# Side-chain replacements in a minibinder against a Nitrosomonas transposase

The target is a DDE family transposase from Nitrosomonas, possibly a single domain of the protein.

Target sequence: MLNTCVLNAIKFRYILMDNWFASQENFEFILKKKKHFIAALKDNRLVALSREDKKQGRFVRISELGLTDKQAVRGWLRGFEQEVLLVRQIFTNKDGSTGWLNLVCSDLTCDGEYAATIYQKWWKVEEFHKSPKSNAGLRNRQPVR

The starting minibinder has 63 residues and no reliably predicted position on the target.

Starting sequence: QRAYAYAVKRDGEFIIILSRDPEAISKLPRLGDIEFPFEFPESNPSFAAMIEKAMAEAEKAEQ

The target site comprises a strand from Tyr14 to Met17, helical residues including Leu7, Phe21, Phe29 and Trp122, and loop residues including Ile10 to Arg13, Trp123 and Phe128. All structures and binding effects described here come from calculation, not experiment. Each candidate is built from the current lead, the best design so far, and compared with it.

## Glu42→Met and Glu62→Ser

Combining Glu42→Met in a loop with Glu62→Ser in the helix leaves the prediction essentially unchanged. Two negative charges are removed, but neither design docks reliably enough for its contacts to be interpreted. The starting design remains the lead.

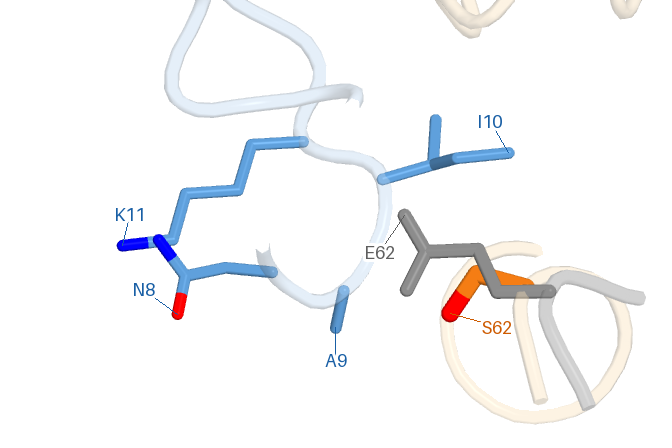
Glu62→Ser, with the old side chain gray, the new one orange, and target Asn8, Ala9, Ile10 and Lys11 blue. Dashes in these pictures mark polar contacts in a single prediction; the discussion ignores those that don't recur across predictions.

## Glu23→Ile and Leu31→Phe

The calculation is indifferent to Glu23→Ile with Leu31→Phe. These loop replacements add nonpolar surface, yet the binder's position stays uncertain, and neither is kept.

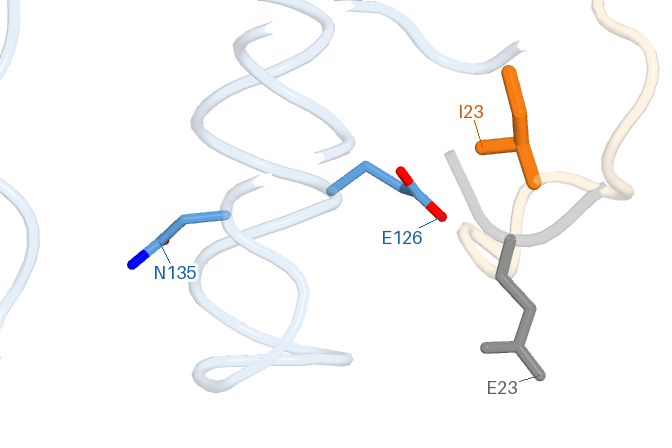
Glu23→Ile with target Glu126 and Asn135.

## Phe40→Asp and Met55→Val

Phe40→Asp with Met55→Val gives a predicted gain and becomes the current lead. The binder now has a defined placement, with Val55 in its helix resting against target Ile10, a suitable partner for a compact aliphatic side chain. Asp40, in a loop, makes no persistent target contact. Either the valine's fit or the removal of the phenylalanine could be responsible.

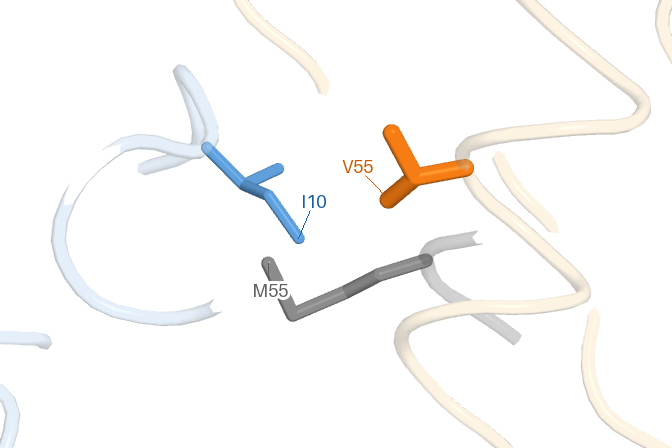
Met55→Val with target Ile10, the old binder superimposed on the new pose.

## Ser19→Asp and Ile51→Lys

Ser19→Asp with Ile51→Lys is strongly disfavored. In the lead, helix residue Ile51 lies against target Leu7, Phe12 and Ile15, while Ser19 in the second strand only grazes target Asp18, Phe21 and Trp123. The candidate loses its defined placement, plausibly because lysine brings charge into a nonpolar patch and aspartate approaches another carboxylate.

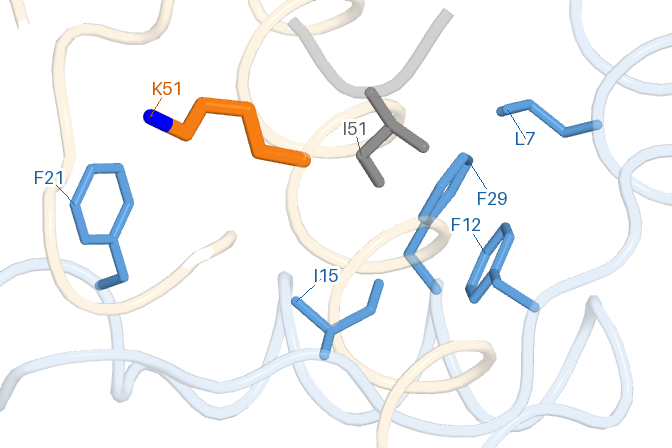
Ile51→Lys superimposed on the earlier pose, with target Leu7, Phe12, Ile15, Phe21 and Phe29.

## Phe14→Leu and Ala48→Tyr

A predicted loss follows Phe14→Leu with Ala48→Tyr. The lead's Phe14, in the second strand, touches target Phe12 and shares a backbone hydrogen bond with target Lys11; its helical Ala48 meets target Leu7 and Phe29. Leucine may offer too little surface, or tyrosine may crowd a space suited to a methyl group, but the candidate cannot be placed with confidence.

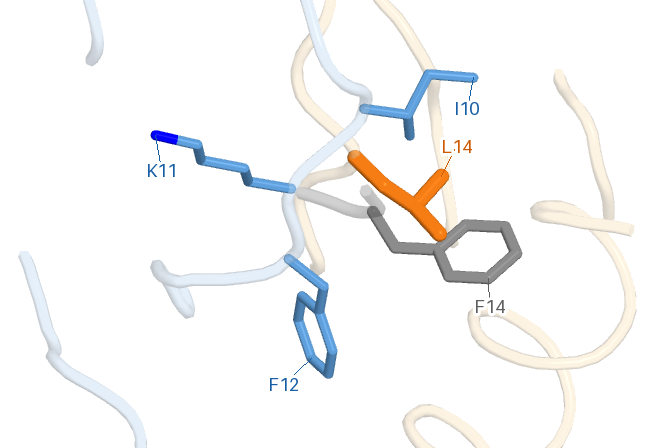
Phe14→Leu with target Ile10, Lys11 and Phe12.

## Ile16→Trp and Arg20→Phe

The calculation strongly disfavors Ile16→Trp with Arg20→Phe. In the lead, Ile16 pairs its backbone with target Tyr14 and Leu16 and lays its side chain against target Phe12 and Ile15. Loop residue Arg20 makes a backbone hydrogen bond to target Asp18 and contacts target Trp20. No reliable complex remains, perhaps because the bulky indole prevents the strands from pairing.

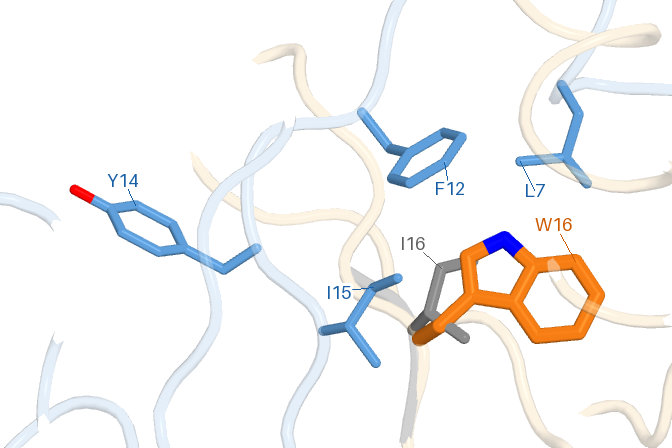
Ile16→Trp with target Leu7, Phe12, Tyr14 and Ile15.

## Gln1→Asn and Leu18→Phe

Gln1→Asn with Leu18→Phe is disfavored. Binder Gln1 merely brushes target Trp20, whereas Leu18 fits against target Ile15, Met17 and Phe21 and pairs its backbone with target Leu16 and Asp18. The candidate's docking is uncertain. A rigid ring fitting poorly at position 18 seems the likelier cause, although that replacement is not tested alone.

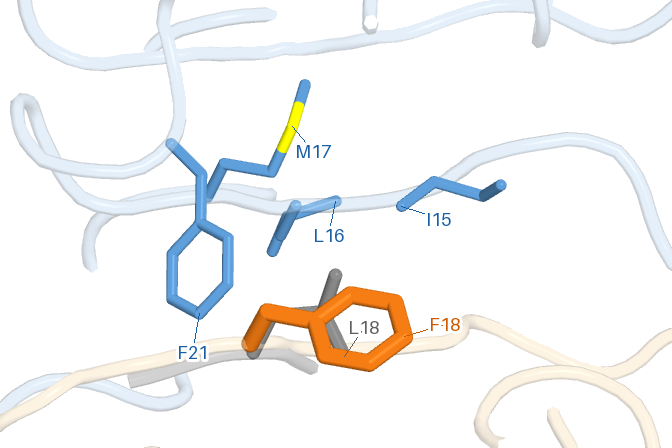
Leu18→Phe with target Ile15, Leu16, Met17 and Phe21.

## Leu18→Glu and Leu28→Met

Leu18→Glu with Leu28→Met brings a large predicted loss and leaves no dependable placement. Glutamate would have to shed water to occupy the leucine's nonpolar surroundings, which may explain a greater loss than in the phenylalanine candidate. Replacing loop residue Leu28, which contacts target Trp122, may also contribute.

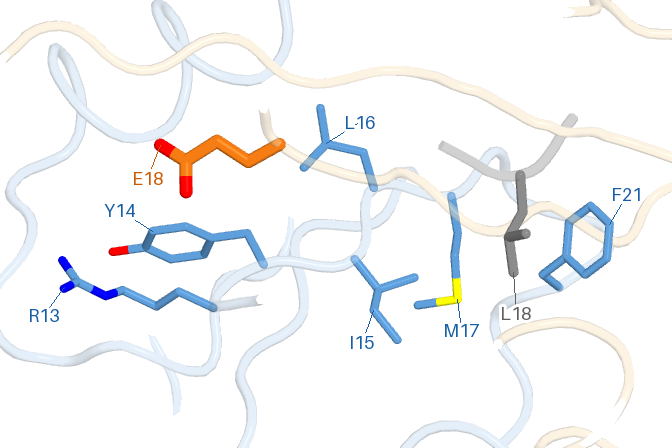
Leu18→Glu superimposed on the earlier pose, with target Arg13 to Met17 and Phe21.

## Asp21→Arg and Ser26→Lys

Asp21→Arg with Ser26→Lys is favored, and both loop replacements enter the lead. Where Asp21 has no lasting contact, Arg21 reaches target Phe128. Ser26 touches target Lys124, but Lys26 extends along target Lys121 to Lys124, hydrogen bonds to the backbone of target Gln120, and pairs its own backbone with target Trp122.

The longer side chains probably help anchor the loop. The binder's helix also adjusts: Ile51 exchanges target Leu7 and Phe12 for Phe29, while Val55 picks up target Phe12. Binder Arg10 loses its close approach to the like charge of target Lys121.

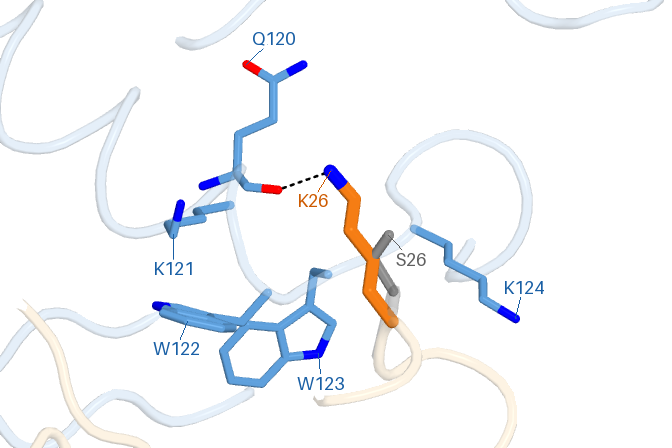
Ser26→Lys with target Gln120, Lys121, Trp122, Trp123 and Lys124.

## Arg10→Ala and Ile16→Pro

For Arg10→Ala with Ile16→Pro, the predicted loss is large. The lead's Arg10, in the first strand, only skims target Tyr114 and Ile118, while Ile16 is central to the strand pairing. Proline lacks an amide hydrogen and suits a regular strand poorly, a likely reason why the candidate has no clear docking position.

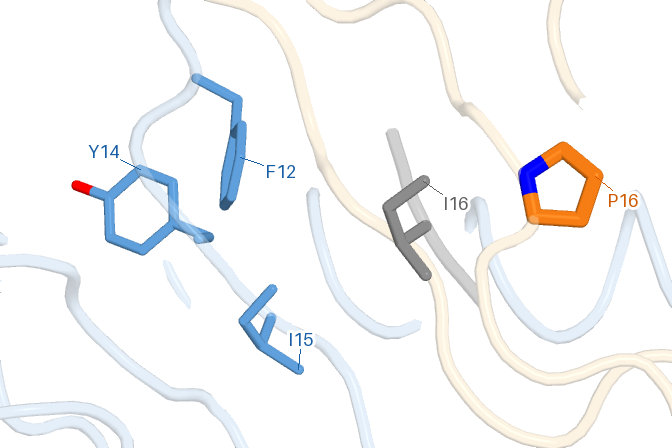
Ile16→Pro with target Phe12, Tyr14 and Ile15.

## Phe14→Trp and Ile25→Leu

Phe14→Trp with Ile25→Leu produces a large predicted gain and becomes the current lead. Trp14 retains the backbone bond to target Lys11, and its broader ring system adds contact with target Ile10. Leu25, like the isoleucine before it, rests on target Trp123. The added packing is a plausible cause, though leucine may also fit its loop better. The gain comes despite binder Arg10 again approaching the positive charge of target Lys121.

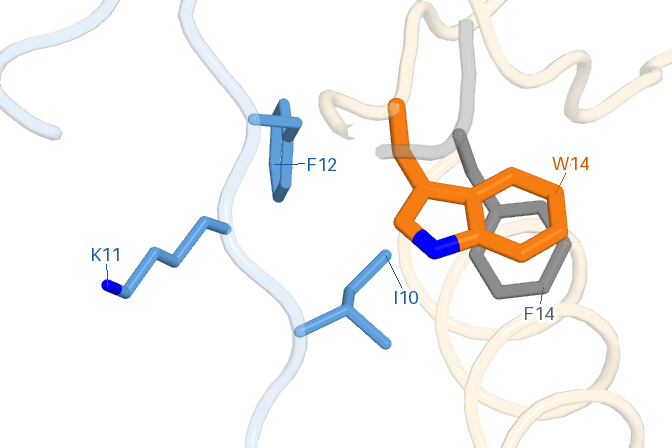
Phe14→Trp with target Ile10, Lys11 and Phe12.

## Glu13→Asp and Leu25→Val

Glu13→Asp with Leu25→Val is heavily disfavored by the calculation. In the second strand, Asp13 keeps the salt bridge to target Arg13 but loses glutamate's packing against target Lys11 and Arg13. Val25 no longer holds target Trp123.

The binder shifts, bringing its Ile17 onto target Leu16 while parting Trp14 from target Ile10 and Ile51 from target Phe29. Each side chain is only one carbon smaller, which suggests that reach matters even when chemical character is preserved.

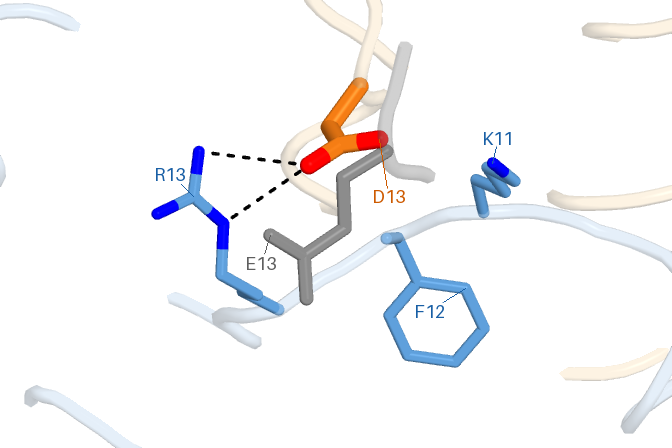
Glu13→Asp with target Lys11, Phe12 and Arg13.

## Ile17→His and Phe47→His

A large predicted loss accompanies Ile17→His with Phe47→His. The lead's strand residue Ile17 contacts target Trp122 and Trp123, and its helical Phe47 nestles among target Met17, Phe21, Asn26, Phe29 and Ile30. Histidine is probably too polar for one or both of these largely hydrophobic surfaces, and the candidate has no settled position.

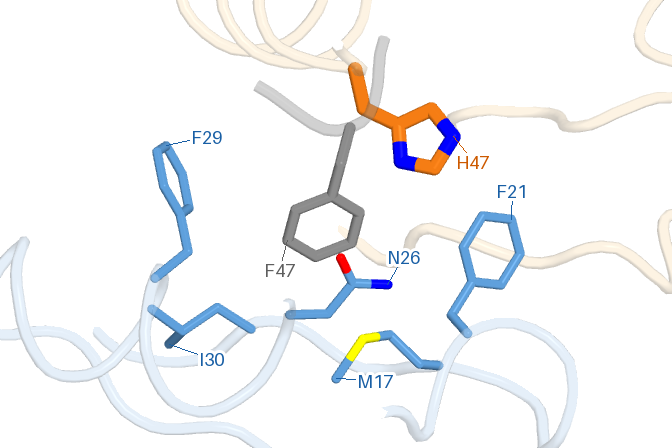
Phe47→His superimposed on the earlier pose, with target Met17, Phe21, Asn26, Phe29 and Ile30.

## Arg10→Gln and Leu25→Ala

Arg10→Gln with Leu25→Ala is strongly disfavored. Gln10 replaces the like-charge encounter with target Lys121 by a hydrogen bond, but gives up contact with target Trp122. Ala25 touches target Val125 instead of Trp123.

As the binder moves, its Ile17 trades target Trp123 for Leu16, Lys121 and Val125, its Val8 leaves target Trp122, and its Leu18 loses the backbone bond to target Asp18. Lost packing on the tryptophans appears to outweigh any electrostatic benefit.

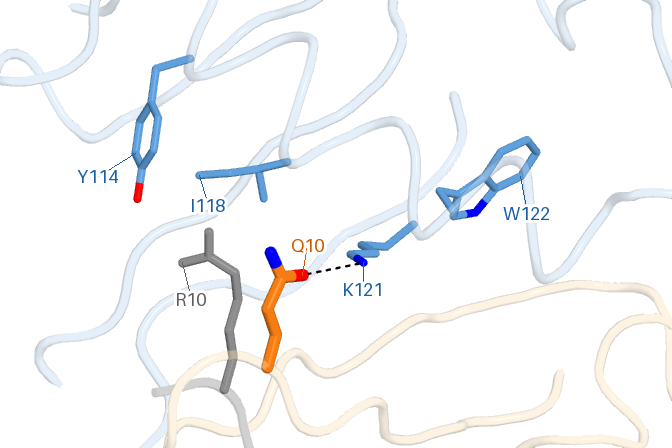
Arg10→Gln with target Tyr114, Ile118, Lys121 and Trp122.

## Trp14→Val and Ala58→Lys

The calculation predicts a large loss for Trp14→Val with Ala58→Lys. Both original residues touch target Ile10, one from the strand and the other from the helix. Valine offers far less surface than tryptophan, and lysine puts length and charge beside a nonpolar residue. Either could explain why the complex is no longer well defined.

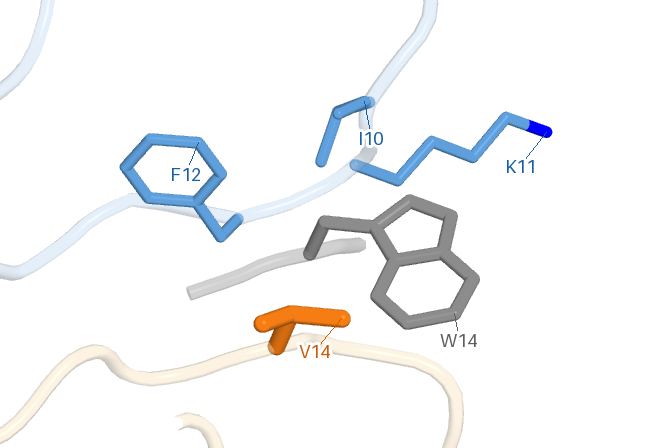
Trp14→Val with target Ile10, Lys11 and Phe12.

## Ile17→Leu and Ala24→Phe

Ile17→Leu with Ala24→Phe is favored by the calculation and carried forward. Leu17 keeps target Trp122 and Trp123 and adds target Leu16. In the loop, Phe24 preserves alanine's backbone bond with target Lys124 and brings an aromatic ring against target Phe128. Both may help by extending nonpolar contact.

Elsewhere, binder Glu52 gains contact with target Val6, and Val55 with target Leu7. Binder Ser19 loses a hydrogen bond to target Asp18, and Glu59 leaves target Ile10.

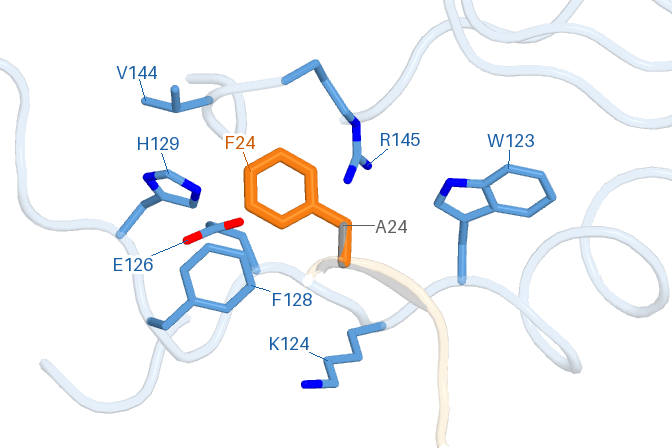
Ala24→Phe with target Trp123, Lys124, Glu126, Phe128 and His129.

## Glu23→Asp and Gly32→Glu

Glu23→Asp with Gly32→Glu, both in loops, gives a large predicted loss. Asp23 lacks the backbone hydrogen bond that Glu23 makes to target Lys124, and position 32 has no stable target contact in either design. The binder shifts, costing Glu13 its packing and hydrogen bond with target Arg13, and Leu17 its contact with target Trp123. Altered loop geometry is a possible cause, but the contacts alone do not explain the size of the loss.

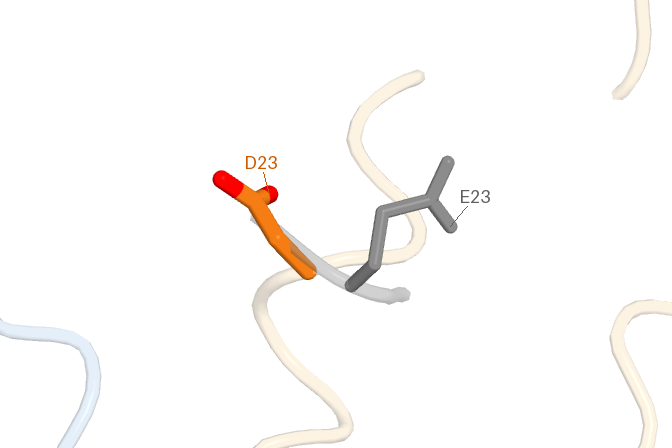
Glu23→Asp, the old binder superimposed on the new pose, with no target residue near enough to draw.

## What the target wants from a binder

The best design overall carries Phe14→Trp, Ile17→Leu, Asp21→Arg, Ala24→Phe, Ile25→Leu, Ser26→Lys, Phe40→Asp and Met55→Val. It is strongly favored over the start, and its interface is predicted with confidence.

Final sequence: QRAYAYAVKRDGEWIILLSRRPEFLKKLPRLGDIEFPFEDPESNPSFAAMIEKAVAEAEKAEQ

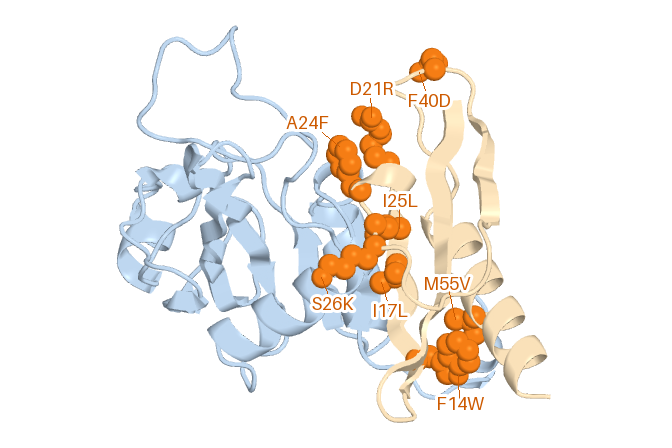
The final complex, with the target pale blue, the binder pale orange and the replaced side chains as orange spheres.

Because the replacements come in pairs, preferences at single positions are inferences. The predictions favor a binder strand that pairs with the target's backbone between Lys11 and Asp18. That binder strand carries glutamate at 13 to reach target Arg13, a large aromatic at 14, and aliphatic side chains at 16, 17 and 18. Beside it, the helix covers the target's hydrophobic patch with Phe47, Ile51 and Val55, keeping alanine at 48 and 58. The favored loop engages target Gln120 to Phe128 through an aromatic at 24, leucine at 25 and lysine at 26.

The predictions disfavor candidates with charged or polar groups at binder positions 17, 18, 47 or 51, proline at 16, or bulky rings at 16, 18 or 48. They also argue against smaller side chains at 13, 14 and 25, and possibly aspartate at 23, even where the replacement looks conservative.